Q: The target is the N-terminal MTTase domain of RimO, the ribosomal protein uS12 methylthiotransferase of Nitratidesulfovibrio vulgaris.

Its sequence: ISVYSISLGCPKNRVDTEHLLGSLGVAVQPVEHLSRADVVLINTCGFILPAVEESVRTIVETIDDLSGLRKRPLLAVAGCLVGRYGAKELASELPEVDVWLPNQDITAWPAMLAHALK

The starting antibody Fv: VH: QVQLVQSGAEVKKPGASVKVSCKASGYTFRSYKIHWVRQAPGQGLEWMGYIRPNSRTTKYNEKFRGKATMTSDTSASTAYMELSSLRSDDTAVYYCARSQIYIPKLDYWGQGTTVTVSS VL: DIVMTQSPSTLSASVGDRVTITCKASQDIETWLAWYQQKPGKAPKLLISDATSLESGVPSRFSGSGSGTEFTLTISSLQPDDFATYFCQQVDSATPTFGQGTKLEIK

This is the structural model for those sequences.
């Protein structure tokens, strides 16, 4: 599984993203370009308004970039933004996101991604 | 440079309809919401609703459901608002304004369109 | 819905005065508040976001403060160009709600 990851905000989000990828095991291969990914993962920040604005902007810009690809990767969004607004509310506004990964149970993320890839 | 340019002033009789346009430039139109805000003479700002052009999803303030219809033409980078069954108390300035998804901060506004309803 | 209440409704002041406009939210919105300035016959203009952050080009005599449920807009030394109507708006939810406005008039 090829993964392109974007970690927003703080170094903790980068560490959490790397930990998630490690927990998915040897089936995960990081890639440097959106066009080569099976999954695009955005790990968002949502503590303060500027961070929420950056997170939303990044999600929207990524959606635009993916819309031009012949083979569209699965788009997954995680992090503080999801914890703040909840997956139902986010999905109603951004139906282009395939998977919303909740902050409350990081251990569920690998299974959720594997299920969505089916 | 981000710009929202609205159609010109309208004078209408009660019972008529009016369609106000809001042409966007200087940004990726489909990536932002367009809101409509009403300001009656001497009054404050009243949110009417928004459209998200990419999905054409709309949300209306319930006060204006059935009165206002919001649409968009992404190929023309233009949002529209149609007001039906006009009454004299629909006389106001109508603004379009842009926001990000979820964050309703209205960072750029159109110049406003005055709609006057008189018999 | 989050209700925004401004005070005062009208404020008379002279050039050079320090003025303060208050905005109260019906629930805790952290710092998720915007301020707008509207001059007669013009569209509103975004002045302040995130309760305290001045938008580009806004004079430094404008400042915002507050968090939670109470917020203030302060103009430290009023200039002729500042006579306008000011609105607060919560940005905590996807549905915007505005205060009723404060008209700042020349004394």
């Amino acid at each position: 599984i090829s993964v392109y990851s974007i970690s927003l905000g703080c170094p903790k989000n980068r560490v959490d993203t790397e930990h998630l990828l490690g927990s998915l095991g040897v089936a995960v291969q990081p890639v440097e370009h959106l066009s080569r990914a099976d999954v695009v993962l955005i790990n968002t920040c949502g503590f303060i308004l500027p961070a929420v604005e950056e997170s939303v902007r990044t999600i929207v810009e990524t959606i635009d970039d993916l819309s031009g690809l012949r083979k569209r990767p699965l788009l997954a969004v995680a992090g503080c933004l999801v914890g703040r607004y909840g997956a139902k509310e986010l999905a109603s506004e951004l139906p282009e996101v395939d998977v919303w990964l909740p902050n409350q149970d990081i251990t569920a993320w690998p299974a959720m991604l594997a299920h969505a890839l089916k | 440079q981000v710009q929202l340019v609205q159609s010109g002033a309208e004078v209408k009789k009660p019972g008529a309809s009016v369609k106000v346009s809001c042409k966007a430039s200087g940004y990726t139109f489909r990536s932002y919401k367009i809101h409509w805000v009403r300001q009656a003479p001497g009054q404050g700002l009243e949110w009417m609703g928004y459209i998200r052009p990419n999905s054409r999803t709309t949300k209306y303030n319930e006060k204006f459901r059935g009165k206002a219809t919001m649409t968009s033409d992404t190929s023309a980078s233009t949002a529209y608002m149609e007001l039906s069954s006009l009454r004299s108390d629909d006389t106001a300035v109508y603004y379009c304004a842009r926001s990000q998804i979820y964050i309703p901060k209205l960072d750029y506004w159109g110049q406003g369109t005055t709609v006057t309803v008189s018999s | 819905d989050i209700v925004m209440t401004q005070s005062p409704s009208t404020l008379s002041a002279s050039v050079g005065d320090r003025v303060t406009i208050t905005c109260k939210a019906s629930q805790d919105i952290e710092t998720w508040l915007a301020w707008y300035q509207q001059k007669p016959g013009k569209a509103p203009k975004l002045l302040i976001s995130d309760a305290t952050s001045l938008e580009s080009g806004v004079p430094s005599r404008f400042s915002g403060s507050g968090s939670g449920t109470e917020f203030t807009l302060t103009i430290s030394s009023l200039q002729p160009d500042d006579f306008a109507t000011y609105f607060c708006q919560q940005v905590d939810s996807a549905t915007p709600t505005f205060g009723q406005g404060t008209k700042l008039e020349i004394k």

What is the site like?

A: It is largely helical, with hydrophobic residues such as Leu49, Val52 and Leu94 among Arg84 and the acidic Glu53, Asp64, Glu93 and Glu96. Target residues have no prefix, while H: and L: mark the antibody's heavy and light chains, each numbered sequentially. All structures and effects on binding here are computed predictions, not laboratory measurements.

Q: Each candidate is built on the best design so far, the incumbent, and compared with it. How does H:R52K/L:D50E fare?

A: Predicted affinity decreases sharply. In the starting design, H:Arg52 in CDR-H2 hydrogen-bonds to the Glu93 backbone and forms a salt bridge with Glu96, while L:Asp50 in CDR-L2 rests against Leu49 and Pro50. The candidate cannot be placed reliably on the target, so although both mutations conserve charge, the pair is dropped without either being singled out.

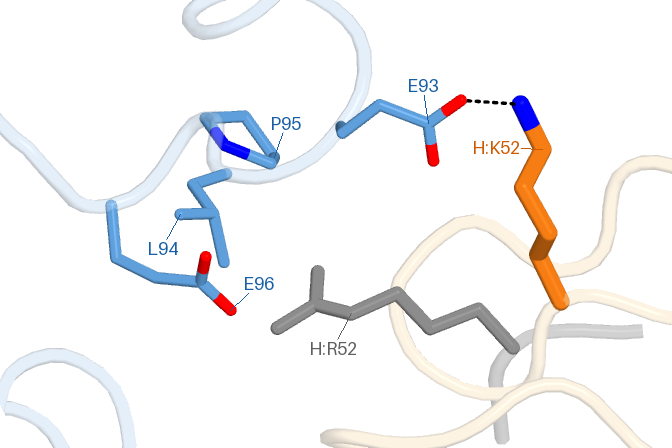
H:R52K near Glu93 and Glu96, with the old side chain gray, the new one orange and target residues blue. Throughout, dashed lines are the polar contacts of just the one model drawn; some don't hold up in repeat predictions, and the text doesn't count them.

Q: What about L:A94L?

A: The modelled interface improves, and this becomes the incumbent. L:Ala94 in CDR-L3 has no consistent target contact, whereas leucine reaches Tyr85 and Glu89. The longer hydrophobic side chain probably covers surface that alanine leaves exposed. The heavy chain also gains packing against Glu93 and Pro95.

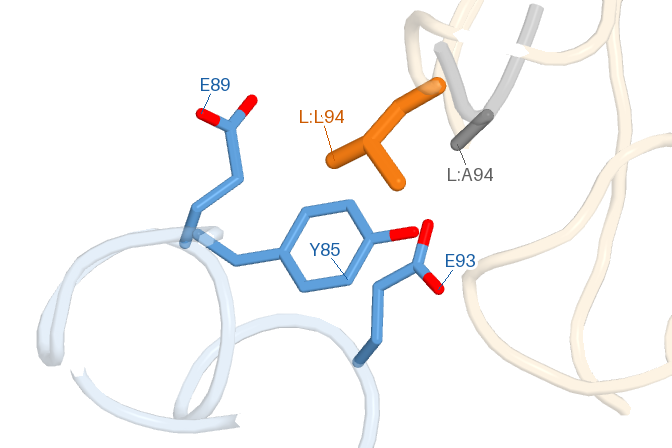
L:A94L beside Tyr85, Glu89 and Glu93.

Q: What does L:W32F do?

A: This is expected to be a weaker binder, so tryptophan stays. L:Trp32 in CDR-L1 lies against Leu49, Val52 and Arg84. Phenylalanine keeps those partners and adds Ile48, but H:Tyr102 loses Tyr85 and H:Thr57 loses a hydrogen bond to the Ser92 backbone. The smaller ring may seat the antibody differently.

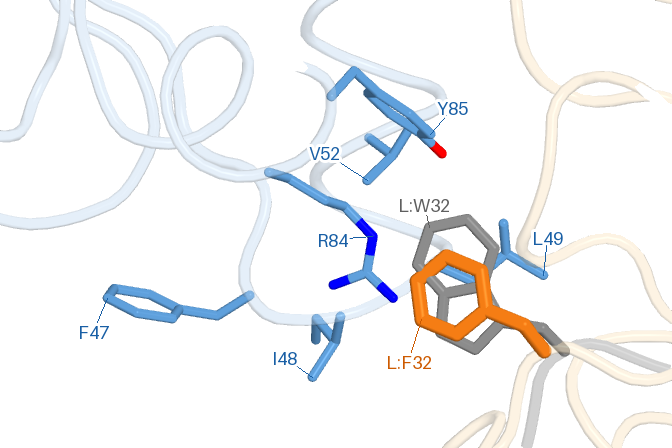
L:W32F among Ile48, Leu49, Val52 and Arg84.

Q: And L:D50S/L:D92E?

A: Predicted affinity decreases, and neither mutation is kept. L:Asp50 rests on Leu49, whereas serine only grazes Leu49 and Pro50. In CDR-L3, glutamate preserves the salt bridge from L:Asp92 to Arg84. Heavy-chain contacts with Ser92 and Glu93 are also lost. Either thinner packing or the longer acid could be responsible.

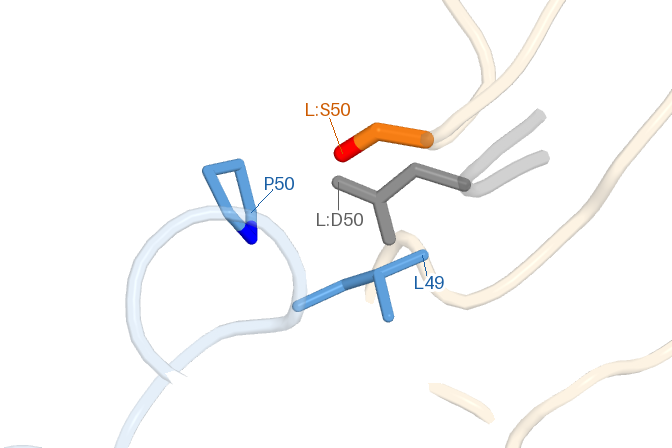
L:D50S beside Leu49 and Pro50.

Q: How does H:R52K do alone?

A: The modelled interface deteriorates, so arginine remains. Lysine touches Glu93 but makes neither the hydrogen bond to its backbone nor the salt bridge to Glu96, and neighbouring residues lose packing on Glu93 and Pro95. Positive charge alone seems insufficient: arginine's broad guanidinium group can engage more partners than lysine's amine.

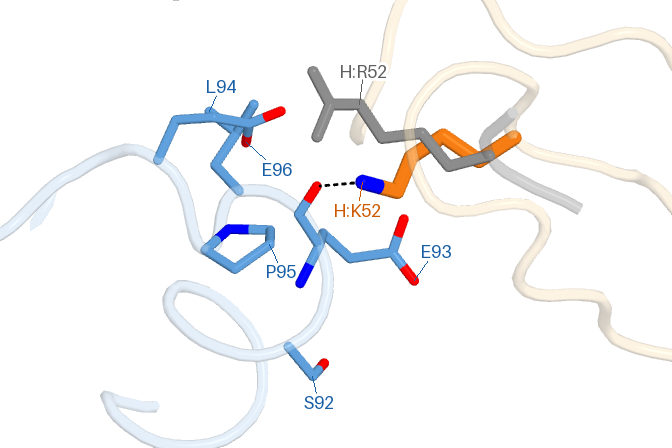
H:R52K with Ser92, Glu93, Pro95 and Glu96.

Q: What happens with H:S31R?

A: Predicted affinity increases greatly, and the mutation joins L:A94L in the incumbent. H:Ser31 in CDR-H1 offers a hydrogen bond to Asp64. Arginine lies along Val60, Glu61 and Asp64 and forms salt bridges with both acids. Its length and charge appear well matched to this acidic helix face.

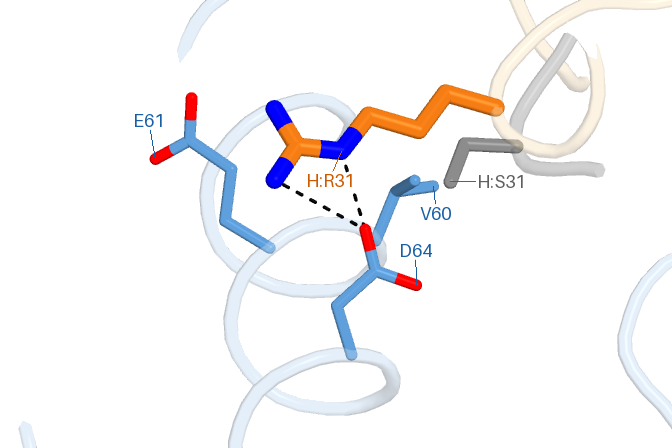
H:S31R alongside Val60, Glu61 and Asp64.

Q: How about L:W32R?

A: The candidate is expected to bind more weakly and is set aside. Arginine retains tryptophan's contacts with Leu49 and Arg84 but loses Val52, and it puts a positive charge close to Arg84. Repulsion and poorer hydrophobic coverage are plausible causes. CDR-H3 also loses hydrogen bonds to Glu53 and Glu93.

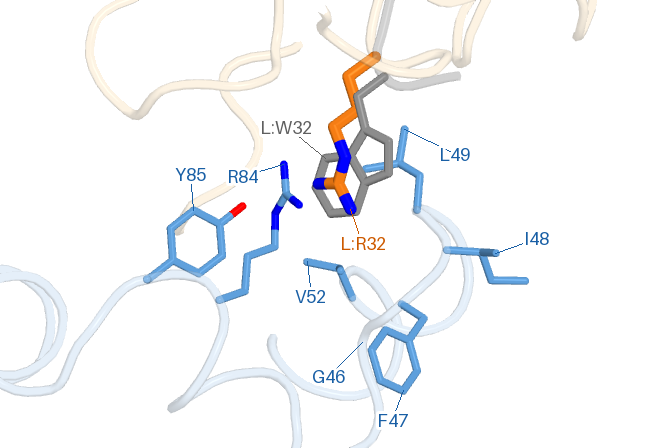
L:W32R near Leu49, Val52 and Arg84.

Q: What is the effect of L:E30V?

A: Predicted affinity is essentially unchanged, and the incumbent stands. L:Glu30 in CDR-L1 forms a salt bridge with Arg84, while valine finds no lasting partner. The backbone of L:Asp92 gains a hydrogen bond to Arg84, which may compensate, or the original bridge may simply contribute little.

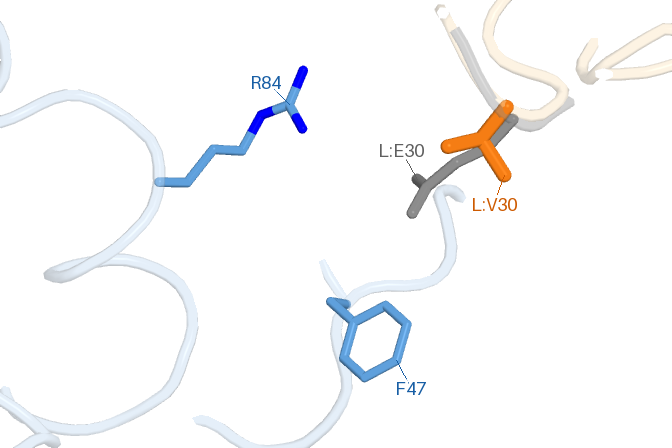
L:E30V with Phe47 and Arg84.

Q: And H:R30K?

A: The modelled interface deteriorates, so H:Arg30 is retained. In CDR-H1, it both presses against Asp64 and pairs with its charge. Lysine keeps the salt bridge but not the packing, suggesting that arginine's larger, flat end contributes something beyond charge.

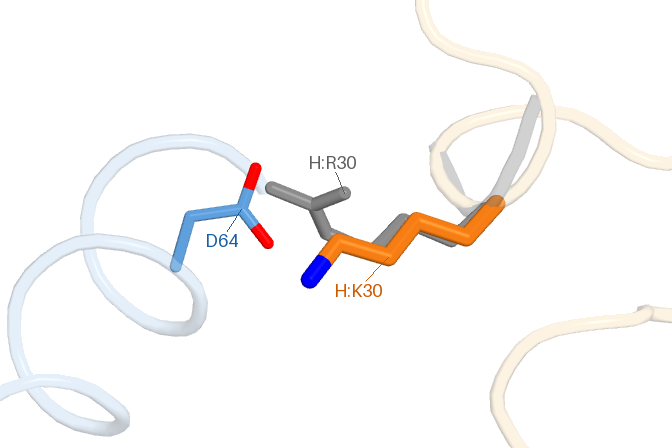
H:R30K next to Asp64.

Q: Where does H:I103V/L:W32L land?

A: It is expected to be a much weaker binder and is discarded. In CDR-H3, valine keeps the contacts of H:Ile103 with Leu49, Val52 and Glu53. Leucine in place of L:Trp32 holds only Leu49, giving up Val52 and Arg84, and H:Gln100 loses its hydrogen bond to Glu53. Shrinking two side chains on one hydrophobic patch probably leaves it underfilled, though their shares cannot be separated.

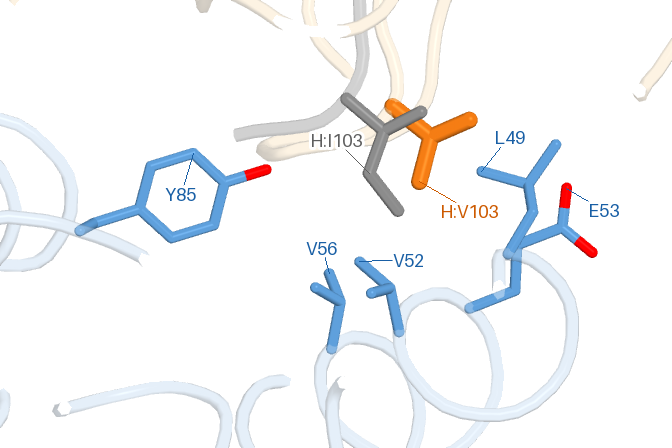
H:I103V against Leu49, Val52 and Glu53.

Q: What does L:W32F do now that H:Arg31 is present?

A: Predicted affinity again decreases, and tryptophan stays. Phenylalanine once more adds Ile48 to Leu49, Val52 and Arg84, this time with no losses elsewhere. The contacts do not explain the result, although tryptophan's larger ring may cover the same partners more fully.

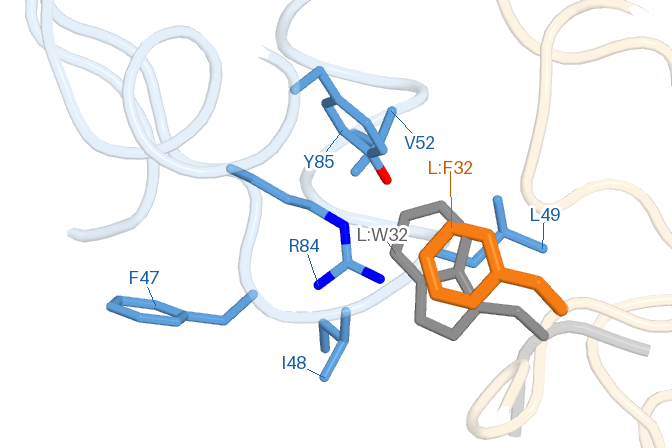
L:W32F with Ile48, Leu49, Val52 and Arg84.

Q: What about H:Q100Y?

A: The modelled interface deteriorates badly, and the mutation is dropped. H:Gln100 in CDR-H3 sits against Glu53 and hydrogen-bonds to its backbone. Tyrosine contacts Val56 and Arg57 instead. The new packing apparently cannot replace a well-placed amide that may anchor the loop to the helix.

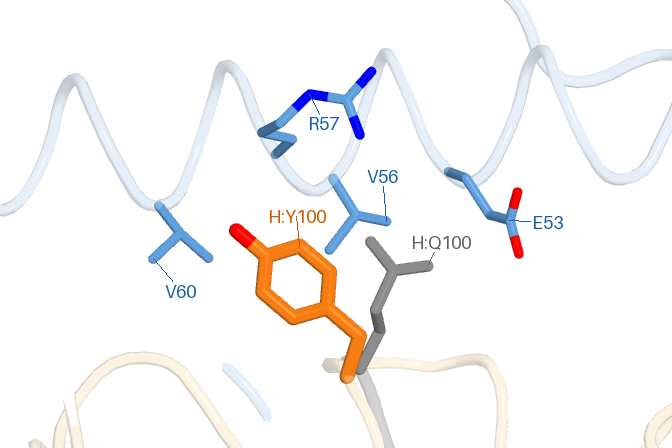
H:Q100Y near Glu53, Val56 and Arg57.

Q: And H:Q100F/H:Y102D?

A: Predicted affinity decreases steeply, leaving the incumbent in place. No dependable binding arrangement emerges, so only the old contacts are known. H:Gln100 holds Glu53, while H:Tyr102 nestles among Tyr85, Leu90, Glu93 and Leu94, with hydrogen bonds to Leu90 and Glu93. Removing the amide and putting an acid into a largely hydrophobic spot beside Glu93 could both be costly.

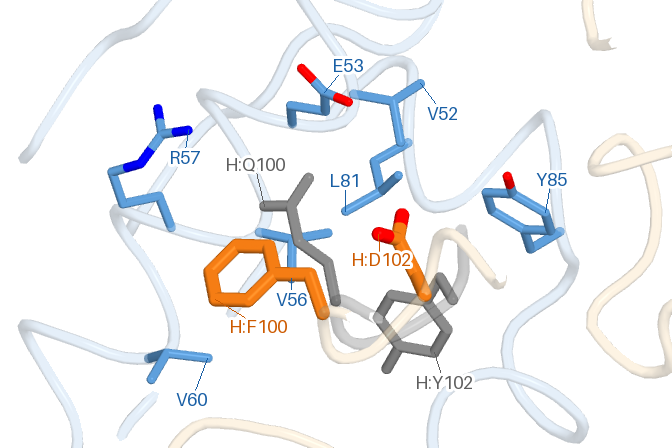
H:Q100F/H:Y102D with Glu53, Val56, Arg57 and Tyr85.

Q: How does L:L94F compare?

A: It is expected to bind about as well, and leucine is kept. Phenylalanine preserves the contacts with Tyr85 and Glu89 and adds Glu93, but the heavy chain loses some packing, including that of H:Tyr102 on Tyr85. Gains and losses may cancel, with either hydrophobe covering surface that alanine cannot reach.

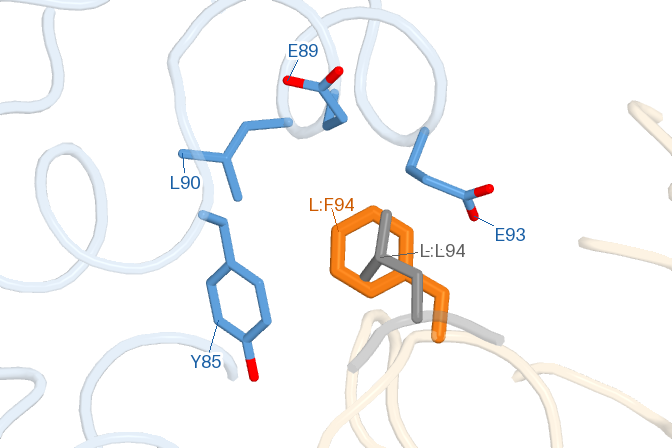
L:L94F beside Tyr85, Glu89 and Glu93.

Q: What does H:R52K do on this incumbent?

A: A much weaker binder is expected, so it is rejected. Lysine again trades arginine's bonds to Glu96 and the Glu93 backbone for simple contact with Glu93. H:Asn54 also loses its hydrogen bond to Glu96, and H:Ser55 its contact with Pro95, suggesting that arginine helps hold CDR-H2 against this stretch.

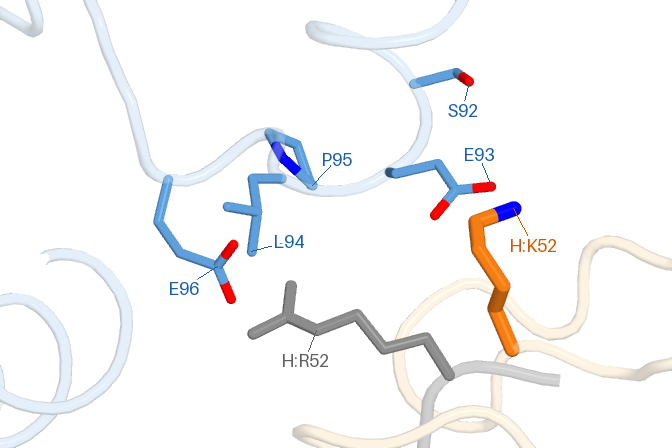
H:R52K near Glu93, Pro95 and Glu96.

Q: What happens with H:Y50L/H:I101Y?

A: The modelled interface improves, and both mutations enter the incumbent. H:Tyr50 in CDR-H2 touches and hydrogen-bonds to Glu93, whereas leucine has no stable contact. In CDR-H3, H:Ile101 meets Val56 and Leu94, while tyrosine spans Val60, Glu93 and Leu94.

Meanwhile H:Arg52 moves its salt bridge from Glu96 to Glu93 and exchanges its backbone hydrogen bond for packing on Ser92 and Glu93, and H:Arg31 loses its bridge to Glu61. Repacking around Glu93 may outweigh the losses, but neither mutation can be credited alone.

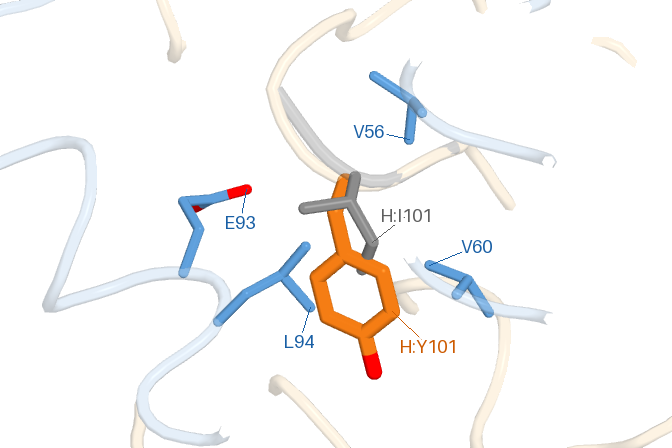
H:I101Y among Val56, Val60, Glu93 and Leu94.

Q: And H:R52I?

A: Predicted affinity decreases, so arginine stays. Isoleucine still touches Glu93 but loses the salt bridge and the Ser92 contact, while H:Asn54 loses its hydrogen bond to the Glu93 backbone and its packing on Glu96. A short, uncharged side chain seems poorly suited to this acidic region.

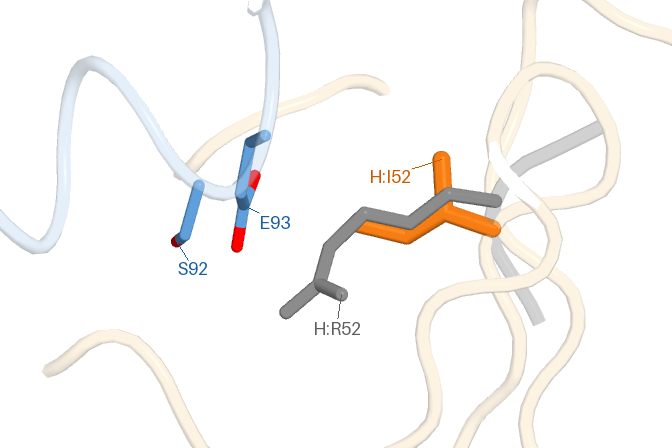
H:R52I beside Ser92 and Glu93.

Q: Which design is best overall?

A: The one carrying H:S31R/H:Y50L/H:I101Y/L:A94L. It has a confidently modelled interface and is expected to be a much stronger binder than the start.

Its sequence: VH: QVQLVQSGAEVKKPGASVKVSCKASGYTFRRYKIHWVRQAPGQGLEWMGLIRPNSRTTKYNEKFRGKATMTSDTSASTAYMELSSLRSDDTAVYYCARSQYYIPKLDYWGQGTTVTVSS VL: DIVMTQSPSTLSASVGDRVTITCKASQDIETWLAWYQQKPGKAPKLLISDATSLESGVPSRFSGSGSGTEFTLTISSLQPDDFATYFCQQVDSLTPTFGQGTKLEIK

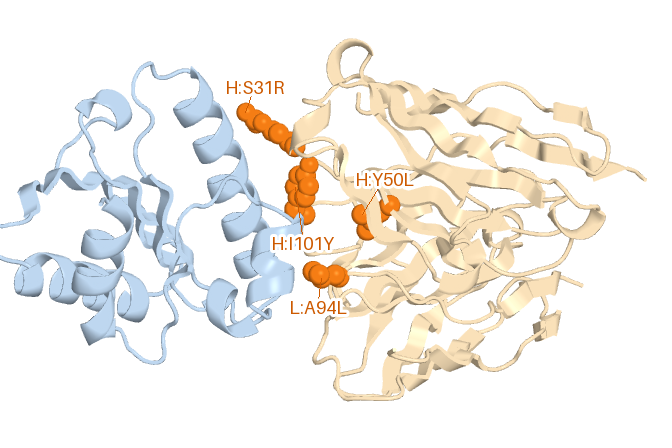
The final complex, with the target pale blue, the binder pale orange and side chains that differ from the start as orange spheres.

Q: What does this target want from a binder?

A: The predictions favor arginine facing the acidic patches: H:Arg30 and H:Arg31 at Asp64, and H:Arg52 at Glu93. They also favor generous hydrophobic coverage, with L:Trp32 over Leu49 and Val52 and leucine or phenylalanine at L:94 against Tyr85. In CDR-H3, the amide of H:Gln100 suits the Glu53 backbone. H:Tyr101, H:Tyr102 and H:Ile103 supply the central packing, though each is varied only alongside another mutation, H:Tyr101 arriving with H:Leu50. Light-chain acids pair with Arg84, but L:Glu30 appears dispensable.

The predictions disfavor lysine at H:30 or H:52, isoleucine at H:52, an aromatic ring at H:100, and a smaller or positively charged side chain at L:32. Matching charge or hydrophobicity appears to be only part of the task here, with reach and shape mattering too.